Interviewer: The starting design is an antibody Fv against a cyclase from Actinomycetes.

Target sequence: MPILRVQHSVPSFDTWKQLFDRDPIDRKRSGVRHYWIRRGVADPAMVMVDLEFAEFDEAEEFRHRLHGLWAGPAHPLVQDPQTWIIETVESVEL

Starting design: VH: QVQLVQSGAEVKKPGASVKVSCKASGYTFTFNSINWVRQAPRQGLEWMGMIIPNNGDTRYAQKFKDRVTMTRDTSTSTVYMELSSLRSEDTAVYYCARYNGEDIILGIVYWGQGTLVTVSS VL: DIVMTQTPLSLSVTPGQPASISCRSSESVLLGTNMNFLYWYLHKPGQPPQLLIYLASNRASGVPDRFSGSGSGTDFTLKISRVEAEDVGVYYCMQDVSEVLTFGGGTKVEIK

Computed backbone of the complex, before any changes:
Amino acid sequence: MPILRVQHSVPSFDTWKQLFDRDPIDRKRSGVRHYWIRRGVADPAMVMVDLEFAEFDEAEEFRHRLHGLWAGPAHPLVQDPQTWIIETVESVEL
Amino acid sequence: QVQLVQSGAEVKKPGASVKVSCKASGYTFTFNSINWVRQAPRQGLEWMGMIIPNNGDTRYAQKFKDRVTMTRDTSTSTVYMELSSLRSEDTAVYYCARYNGEDIILGIVYWGQGTLVTVSS
Amino acid sequence: DIVMTQTPLSLSVTPGQPASISCRSSESVLLGTNMNFLYWYLHKPGQPPQLLIYLASNRASGVPDRFSGSGSGTDFTLKISRVEAEDVGVYYCMQDVSEVLTFGGGTKVEIK
Repeated sequence: MPILRVQHSVPSFDTWKQLFDRDPIDRKRSGVRHYWIRRGVADPAMVMVDLEFAEFDEAEEFRHRLHGLWAGPAHPLVQDPQTWIIETVESVEL
Repeated sequence: QVQLVQSGAEVKKPGASVKVSCKASGYTFTFNSINWVRQAPRQGLEWMGMIIPNNGDTRYAQKFKDRVTMTRDTSTSTVYMELSSLRSEDTAVYYCARYNGEDIILGIVYWGQGTLVTVSS
Repeated sequence: DIVMTQTPLSLSVTPGQPASISCRSSESVLLGTNMNFLYWYLHKPGQPPQLLIYLASNRASGVPDRFSGSGSGTDFTLKISRVEAEDVGVYYCMQDVSEVLTFGGGTKVEIK
């Protein structure tokens, strides 16, 4: 299952989280099946979001809409956004 | 309270440049964008561009991108808008304005008092 | 850049009567399924602009309930149910969905 991996800095986590929680892109309708929000331990301003999809085309469309959000209303909330579409090659429980 | 205080009125000749300052107070001078909006006599509001004070990132309206430069000085909590190659149609009141940092969905909420720039020969 | 077109250009209104202002955008200001990044401002003489409505339909703090906004996508309306003398000024719609913010041309509201 493809994962859209998102990384950016957020100098105000609470302000960014308010917009995230309002879900302007509509994650469920867009095909997001699960997501994780992680922060840097040493750098709490660094945020990573992984979003799991069933299909690559869904992940690509969400990435496009996310760039639209960053170009517009989310622009002041995030710095240096980066994205990757990745897949799990191996997962092992030890 | 959040306040944006702008520099005073200016009179310029065509071809000159003007640099308007906007000093922020009452909040942490952070990544909340500072926008510049002008209104010429008998005209509407016109967005010129914005700057993010934290990293200096800027975006400009297409109309102004070749003539406008926005900068900041974090040590004085001040942003600047410089408009070059002035023409008579650049006569306007220039406002700096800020988003509501606690609810970004509110859009632009805090406005400076405005700076009159007059371009005449 | 997204072009915002307001109609009418001006209104002359008897006090206590309703007013309605239209704003149309050249591109959708709807992000996702439910958020229209469309804002209404009032610019009164001698004052900076004042936010009235955010996200198409939500009144800003301290704004009287006689102001209401509606619409979605490209077509928006601001209504004033009973115009008062203090409502005089120029009303602007503004979009904040794209990298470049744009204002409508304005609608001047006057008391006759």

How does it sit?

Designer: All structures and outcomes here are computed, not measured. Binder residues are marked HC (heavy chain) or LC (light chain), unmarked residues are the target's, and numbering is sequential along each chain.

CDR-H1 rests on P11 and S12, CDR-H2 covers H75, P76 and Q79, and CDR-H3 reaches Q18, R22, P76 and L77. CDR-L1 lies across P24, L69 and P73, with a backbone-to-backbone hydrogen bond between LC G32 and P24.

Interviewer: The first step is HC F31D+I52N+D57N. What happens?

Designer: It is predicted to bind far worse. Originally, HC F31 lies against P11 and S12, HC I52 against H75 and P76, and HC D57 hydrogen-bonds to H75. The variant has no reliable modelled placement. Losing hydrophobic cover over the prolines may hurt, but no single edit can be blamed. The start remains the running best.

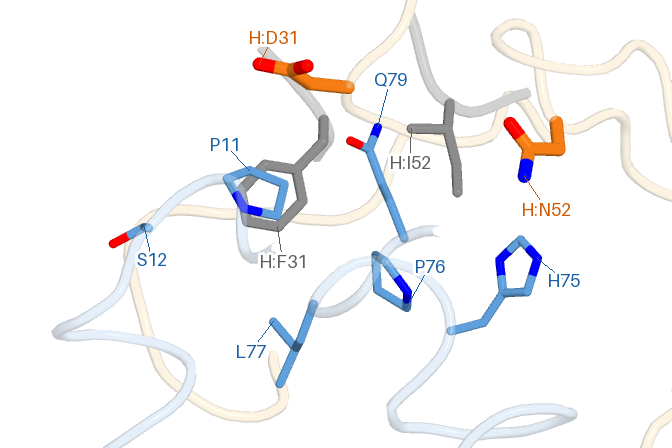
HC F31D+I52N near P11, S12, H75 and P76, with old side chains gray, new ones orange and target residues blue. In every panel, a dashed line is a polar contact in that particular model; only those that persist from model to model count as bonds in the text.

Interviewer: What about LC D96N+L101Y, in CDR-L3?

Designer: That is a predicted gain, and both edits carry forward. LC N96 sheds a negative charge while still grazing G72 and P73. LC Y101 just reaches P76, where the leucine had no consistent contact, and HC I104 also settles against P76. Better cover of that proline may help, though the edits' contributions are inseparable.

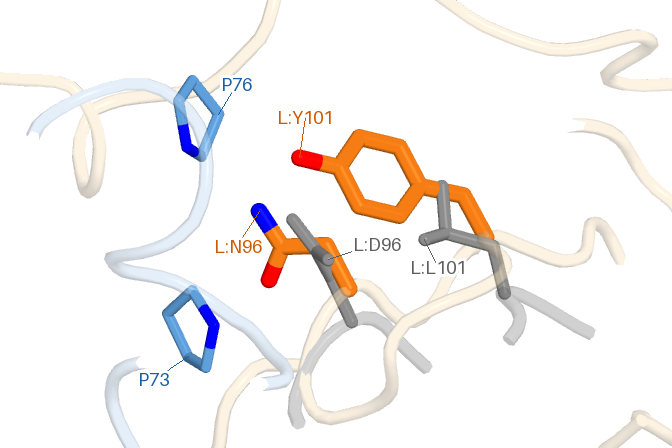
LC D96N+L101Y beside P73 and P76.

Interviewer: And HC E102Y, in CDR-H3?

Designer: Predicted binding is weaker, so the glutamate stays. Either side chain only skims D14, T15 and Q18, leaving the loss unexplained by contacts.

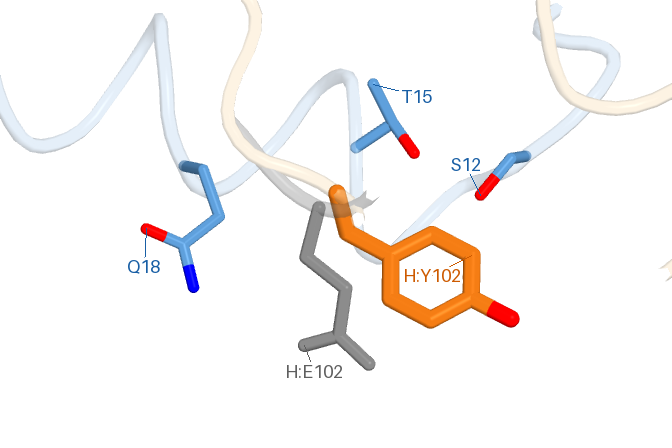
HC E102Y near S12, T15 and Q18.

Interviewer: How does HC I108L with LC L31W+V97A fare?

Designer: It is predicted to bind better and becomes the running best. In CDR-L1, LC L31 touched P24 and L69. Tryptophan keeps those and adds I25, R65 and G68, while the LC G32 bond to P24 reappears. HC position 108, in CDR-H3, has no lasting contact either way, and LC A97, in CDR-L3, only brushes P73. The broad ring spanning loop and helix is the likeliest contributor, though it is not isolated.

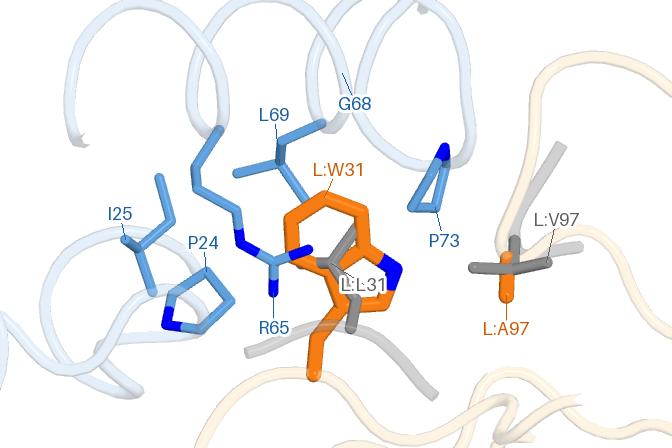
LC L31W+V97A with P24, I25, R65, G68, L69 and P73.

Interviewer: What comes of HC I104T with LC W31Q+F37I?

Designer: A large predicted loss, so none is kept. In CDR-H3, HC I104 leaned on Q18 and R22, which threonine lets go. LC Q31 meets L69 and P73 but gives up the rest of the tryptophan's patch. LC I37, in CDR-L1, still meets P73, as the phenylalanine did. Reduced nonpolar surface is a plausible shared cause.

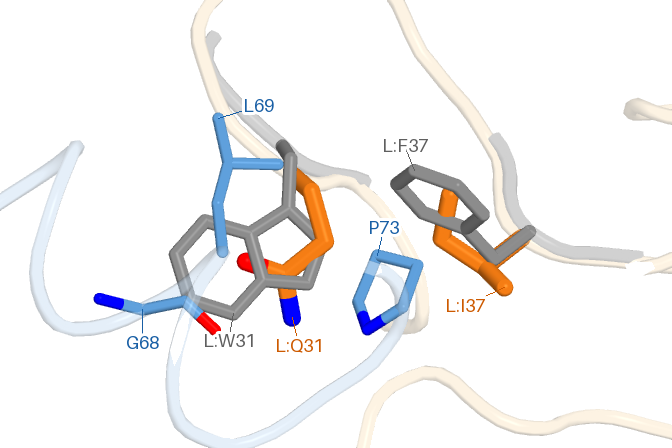
LC W31Q+F37I near G68, L69 and P73, with the old binder overlaid on the new pose.

Interviewer: And HC Y99F with LC G32P+F37V?

Designer: The calculation strongly disfavors it, and the running best stands. In CDR-H3, HC F99 loses the tyrosine's hold on H75 and P76. LC P32 presses against P24 and I25 but lacks the backbone bond, consistent with proline's rigidity and missing amide hydrogen. LC V37 retains P73. Either lost interaction could matter.

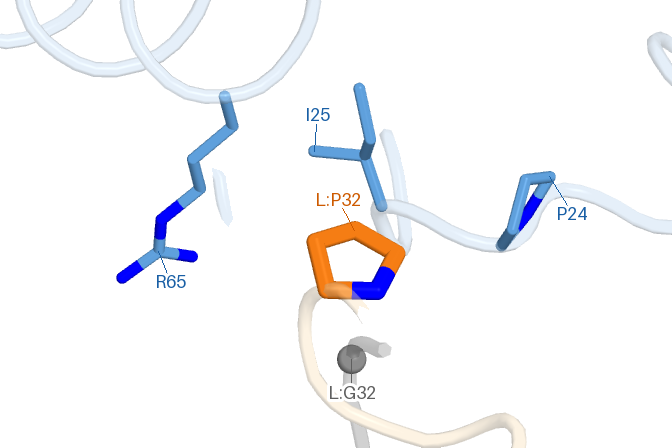
LC G32P near P24, I25 and R65, with the old binder overlaid on the new pose.

Interviewer: What does HC F31D+S33T do in CDR-H1?

Designer: It is predicted to diminish binding and is dropped. HC F31 lay against P11 and Q79, whereas aspartate hardly reaches P11 and S12. HC T33 trades the serine's hydrogen bond to H75 for contact with P76. New CDR-H3 backbone bonds to Q18 apparently do not compensate.

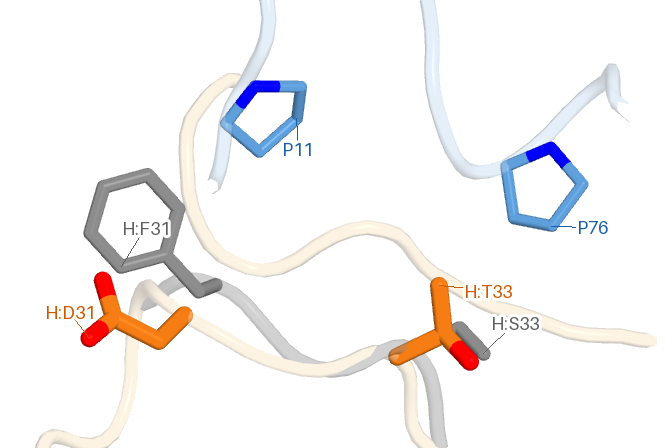
HC F31D+S33T near P11 and P76, with the old binder overlaid on the new pose.

Interviewer: And HC F31N?

Designer: This is predicted to boost binding, and it joins the running best. Asparagine sits against S12 instead of P11 and Q79, while HC M50 gains P76 and HC Y99 gains L77. A small neutral amide may suit the polar serine and let neighboring loops settle. The aromatic ring appears dispensable.

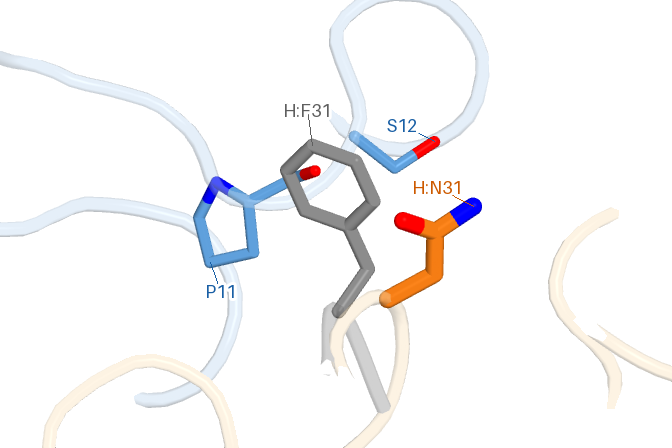
HC F31N near P11 and S12, with the old binder overlaid on the new pose.

Interviewer: How about HC R59Q with LC Y54Q?

Designer: The pair is predicted to bind worse and is set aside. HC R59, in CDR-H2, hydrogen-bonds to the A71 backbone and lies along H75, while the shorter glutamine merely grazes H75. Framework residue LC Y54 had only a faint touch on R22, which disappears. The arginine seems the greater sacrifice, but that is an inference.

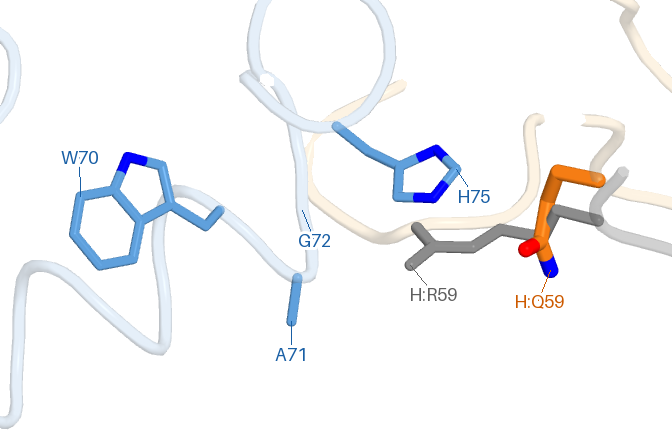
HC R59Q beside W70, A71, G72 and H75.

Interviewer: What about HC S33T alone?

Designer: Predicted binding is much weaker, so serine stays. In this running best it only brushes P76. Threonine makes fuller contact, but HC Y99 loses P76 and L77, and LC M35 loses L19. The extra methyl may displace better packing, at a cost that a new salt bridge from HC D103 to R22 does not repay.

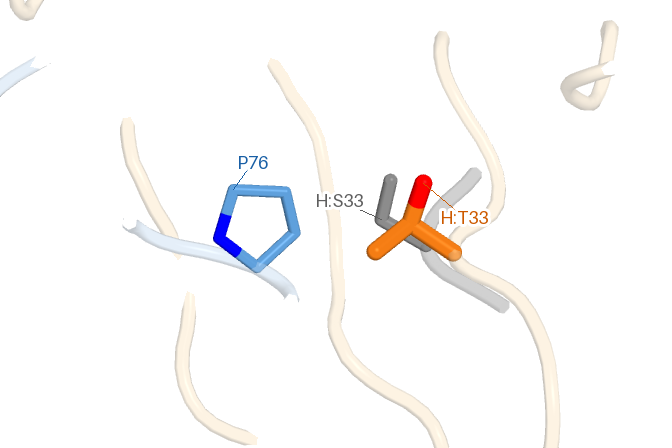
HC S33T beside P76.

Interviewer: And LC G32W?

Designer: It is a predicted loss, and glycine is retained. Tryptophan reaches P24, I25 and R65, but the backbone bond goes and LC W31 loses P24. Glycine probably permits a close backbone approach that a side chain obstructs.

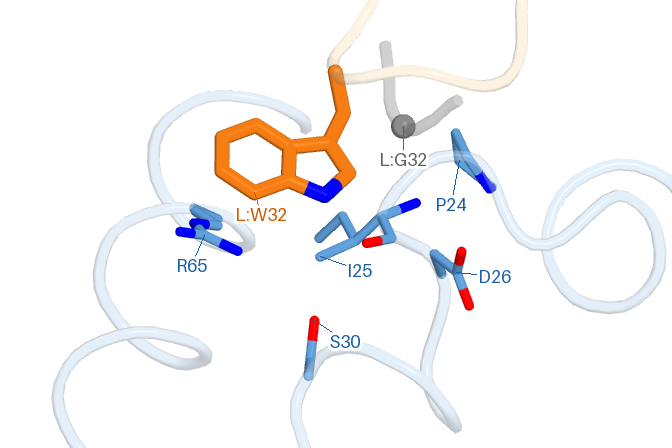
LC G32W with P24, I25, D26 and R65.

Interviewer: What follows from HC I105Y with LC L55W?

Designer: The calculation disfavors them, so neither carries forward. HC I105, in CDR-H3, nestles against L19 and R22, whereas tyrosine finds no stable contact. LC position 55, in CDR-L2, meets R22 either way, and LC M35 loses L19. The rings may be too bulky for this helix face.

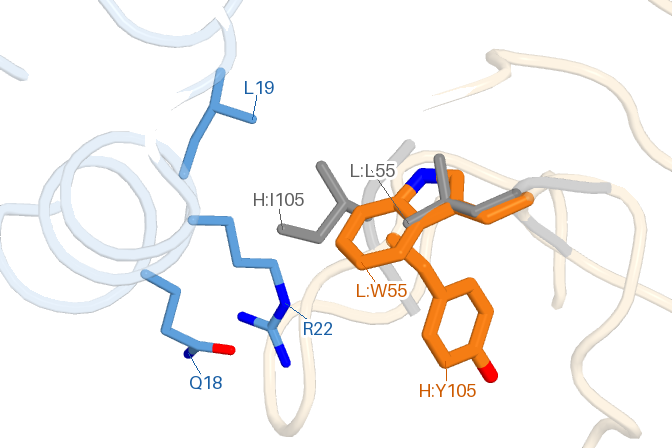
LC L55W and HC I105Y near Q18, L19 and R22.

Interviewer: And HC N54I with LC T33K?

Designer: Predicted binding is about the same, and the running best is unchanged. In CDR-H2, isoleucine keeps P11 but loses the asparagine's packing and hydrogen bond with Q79. In CDR-L1, lysine gives up the threonine's contact with R29 and skims D26. HC R59 also loses its bond to A71, while HC Y99 gains T15. The contacts do not explain why this comes out even.

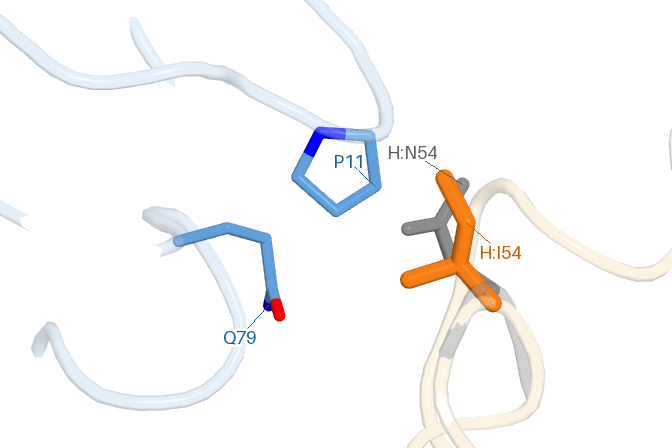
HC N54I beside P11 and Q79.

Interviewer: How does HC D103Q with LC G32M do?

Designer: It is predicted to bind worse and is not kept. HC position 103, in CDR-H3, remains at the fringe of Q18 and R22. Methionine, like tryptophan there, meets P24, I25 and R65 but forfeits the backbone bond, a plausible cause. HC Y99 also shifts from P76 to T15.

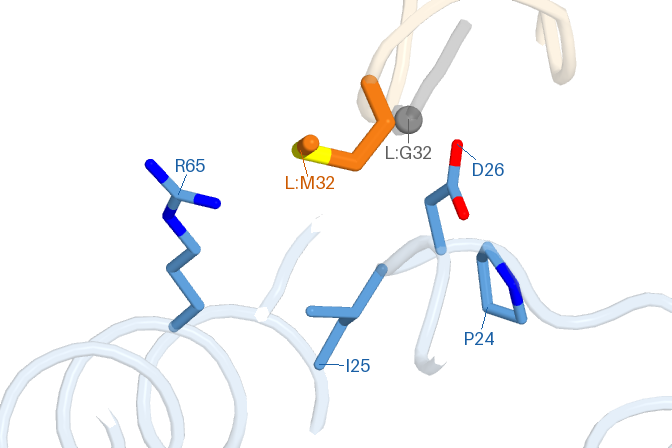
LC G32M with P24, I25, D26 and R65.

Interviewer: What about HC S33K+Y99L with LC Y54R?

Designer: That is a large predicted loss, and all are discarded. HC K33 bonds to the H75 backbone and lies against H75 and P76, but HC M50 and HC I52 lose P76, and HC N31 loses S12. HC L99 keeps P76 without L77, and LC R54 no longer brushes R22. Crowding around P76 would fit both lysine and threonine at HC position 33, although these edits are entangled.

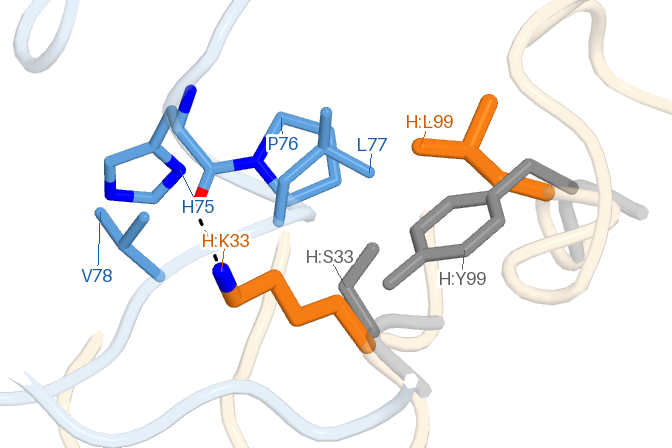
HC S33K+Y99L near H75, P76 and L77, with the old binder overlaid on the new pose.

Interviewer: Which design is best overall?

Designer: The one carrying HC F31N+I108L and LC L31W+D96N+V97A+L101Y. It is predicted to bind far better than the start, with a confidently modelled interface.

Its sequence: VH: QVQLVQSGAEVKKPGASVKVSCKASGYTFTNNSINWVRQAPRQGLEWMGMIIPNNGDTRYAQKFKDRVTMTRDTSTSTVYMELSSLRSEDTAVYYCARYNGEDIILGLVYWGQGTLVTVSS VL: DIVMTQTPLSLSVTPGQPASISCRSSESVLWGTNMNFLYWYLHKPGQPPQLLIYLASNRASGVPDRFSGSGSGTDFTLKISRVEAEDVGVYYCMQNASEVYTFGGGTKVEIK

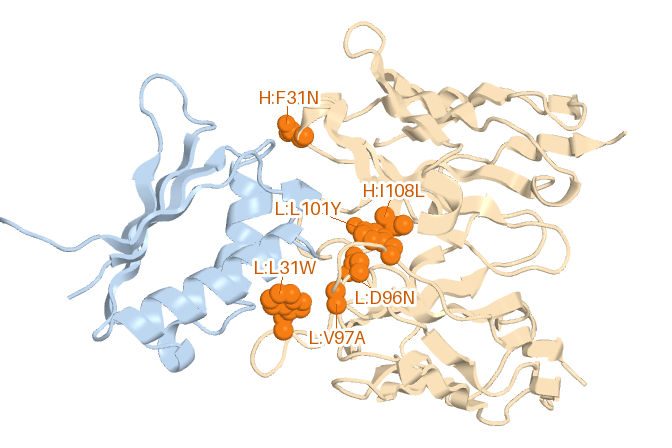
The whole final complex, with the target pale blue, the binder pale orange and side chains that differ from the start as orange spheres.

Interviewer: What does this target want from a binder?

Designer: The predictions favor hydrophobic cover over its prolines. That means a broad aromatic at LC W31 across P24, G68, L69 and P73, with LC F37 also on P73, and HC Y99, HC M50 and HC I52 around P76. Aliphatic HC I105 and flexible LC M35 suit L19 and R22. Among polar contacts, they favor a small neutral amide at HC N31 beside S12 and a long hydrogen-bond donor at HC R59 reaching A71. Many of these preferences rest on combined edits, so they remain tentative.

They also favor staying small where the fit seems close: glycine at LC G32 for the backbone bond to P24, and serine at HC S33 beside P76. Avoid added bulk at those positions, where each larger side chain gains contacts of its own in a design predicted to bind worse.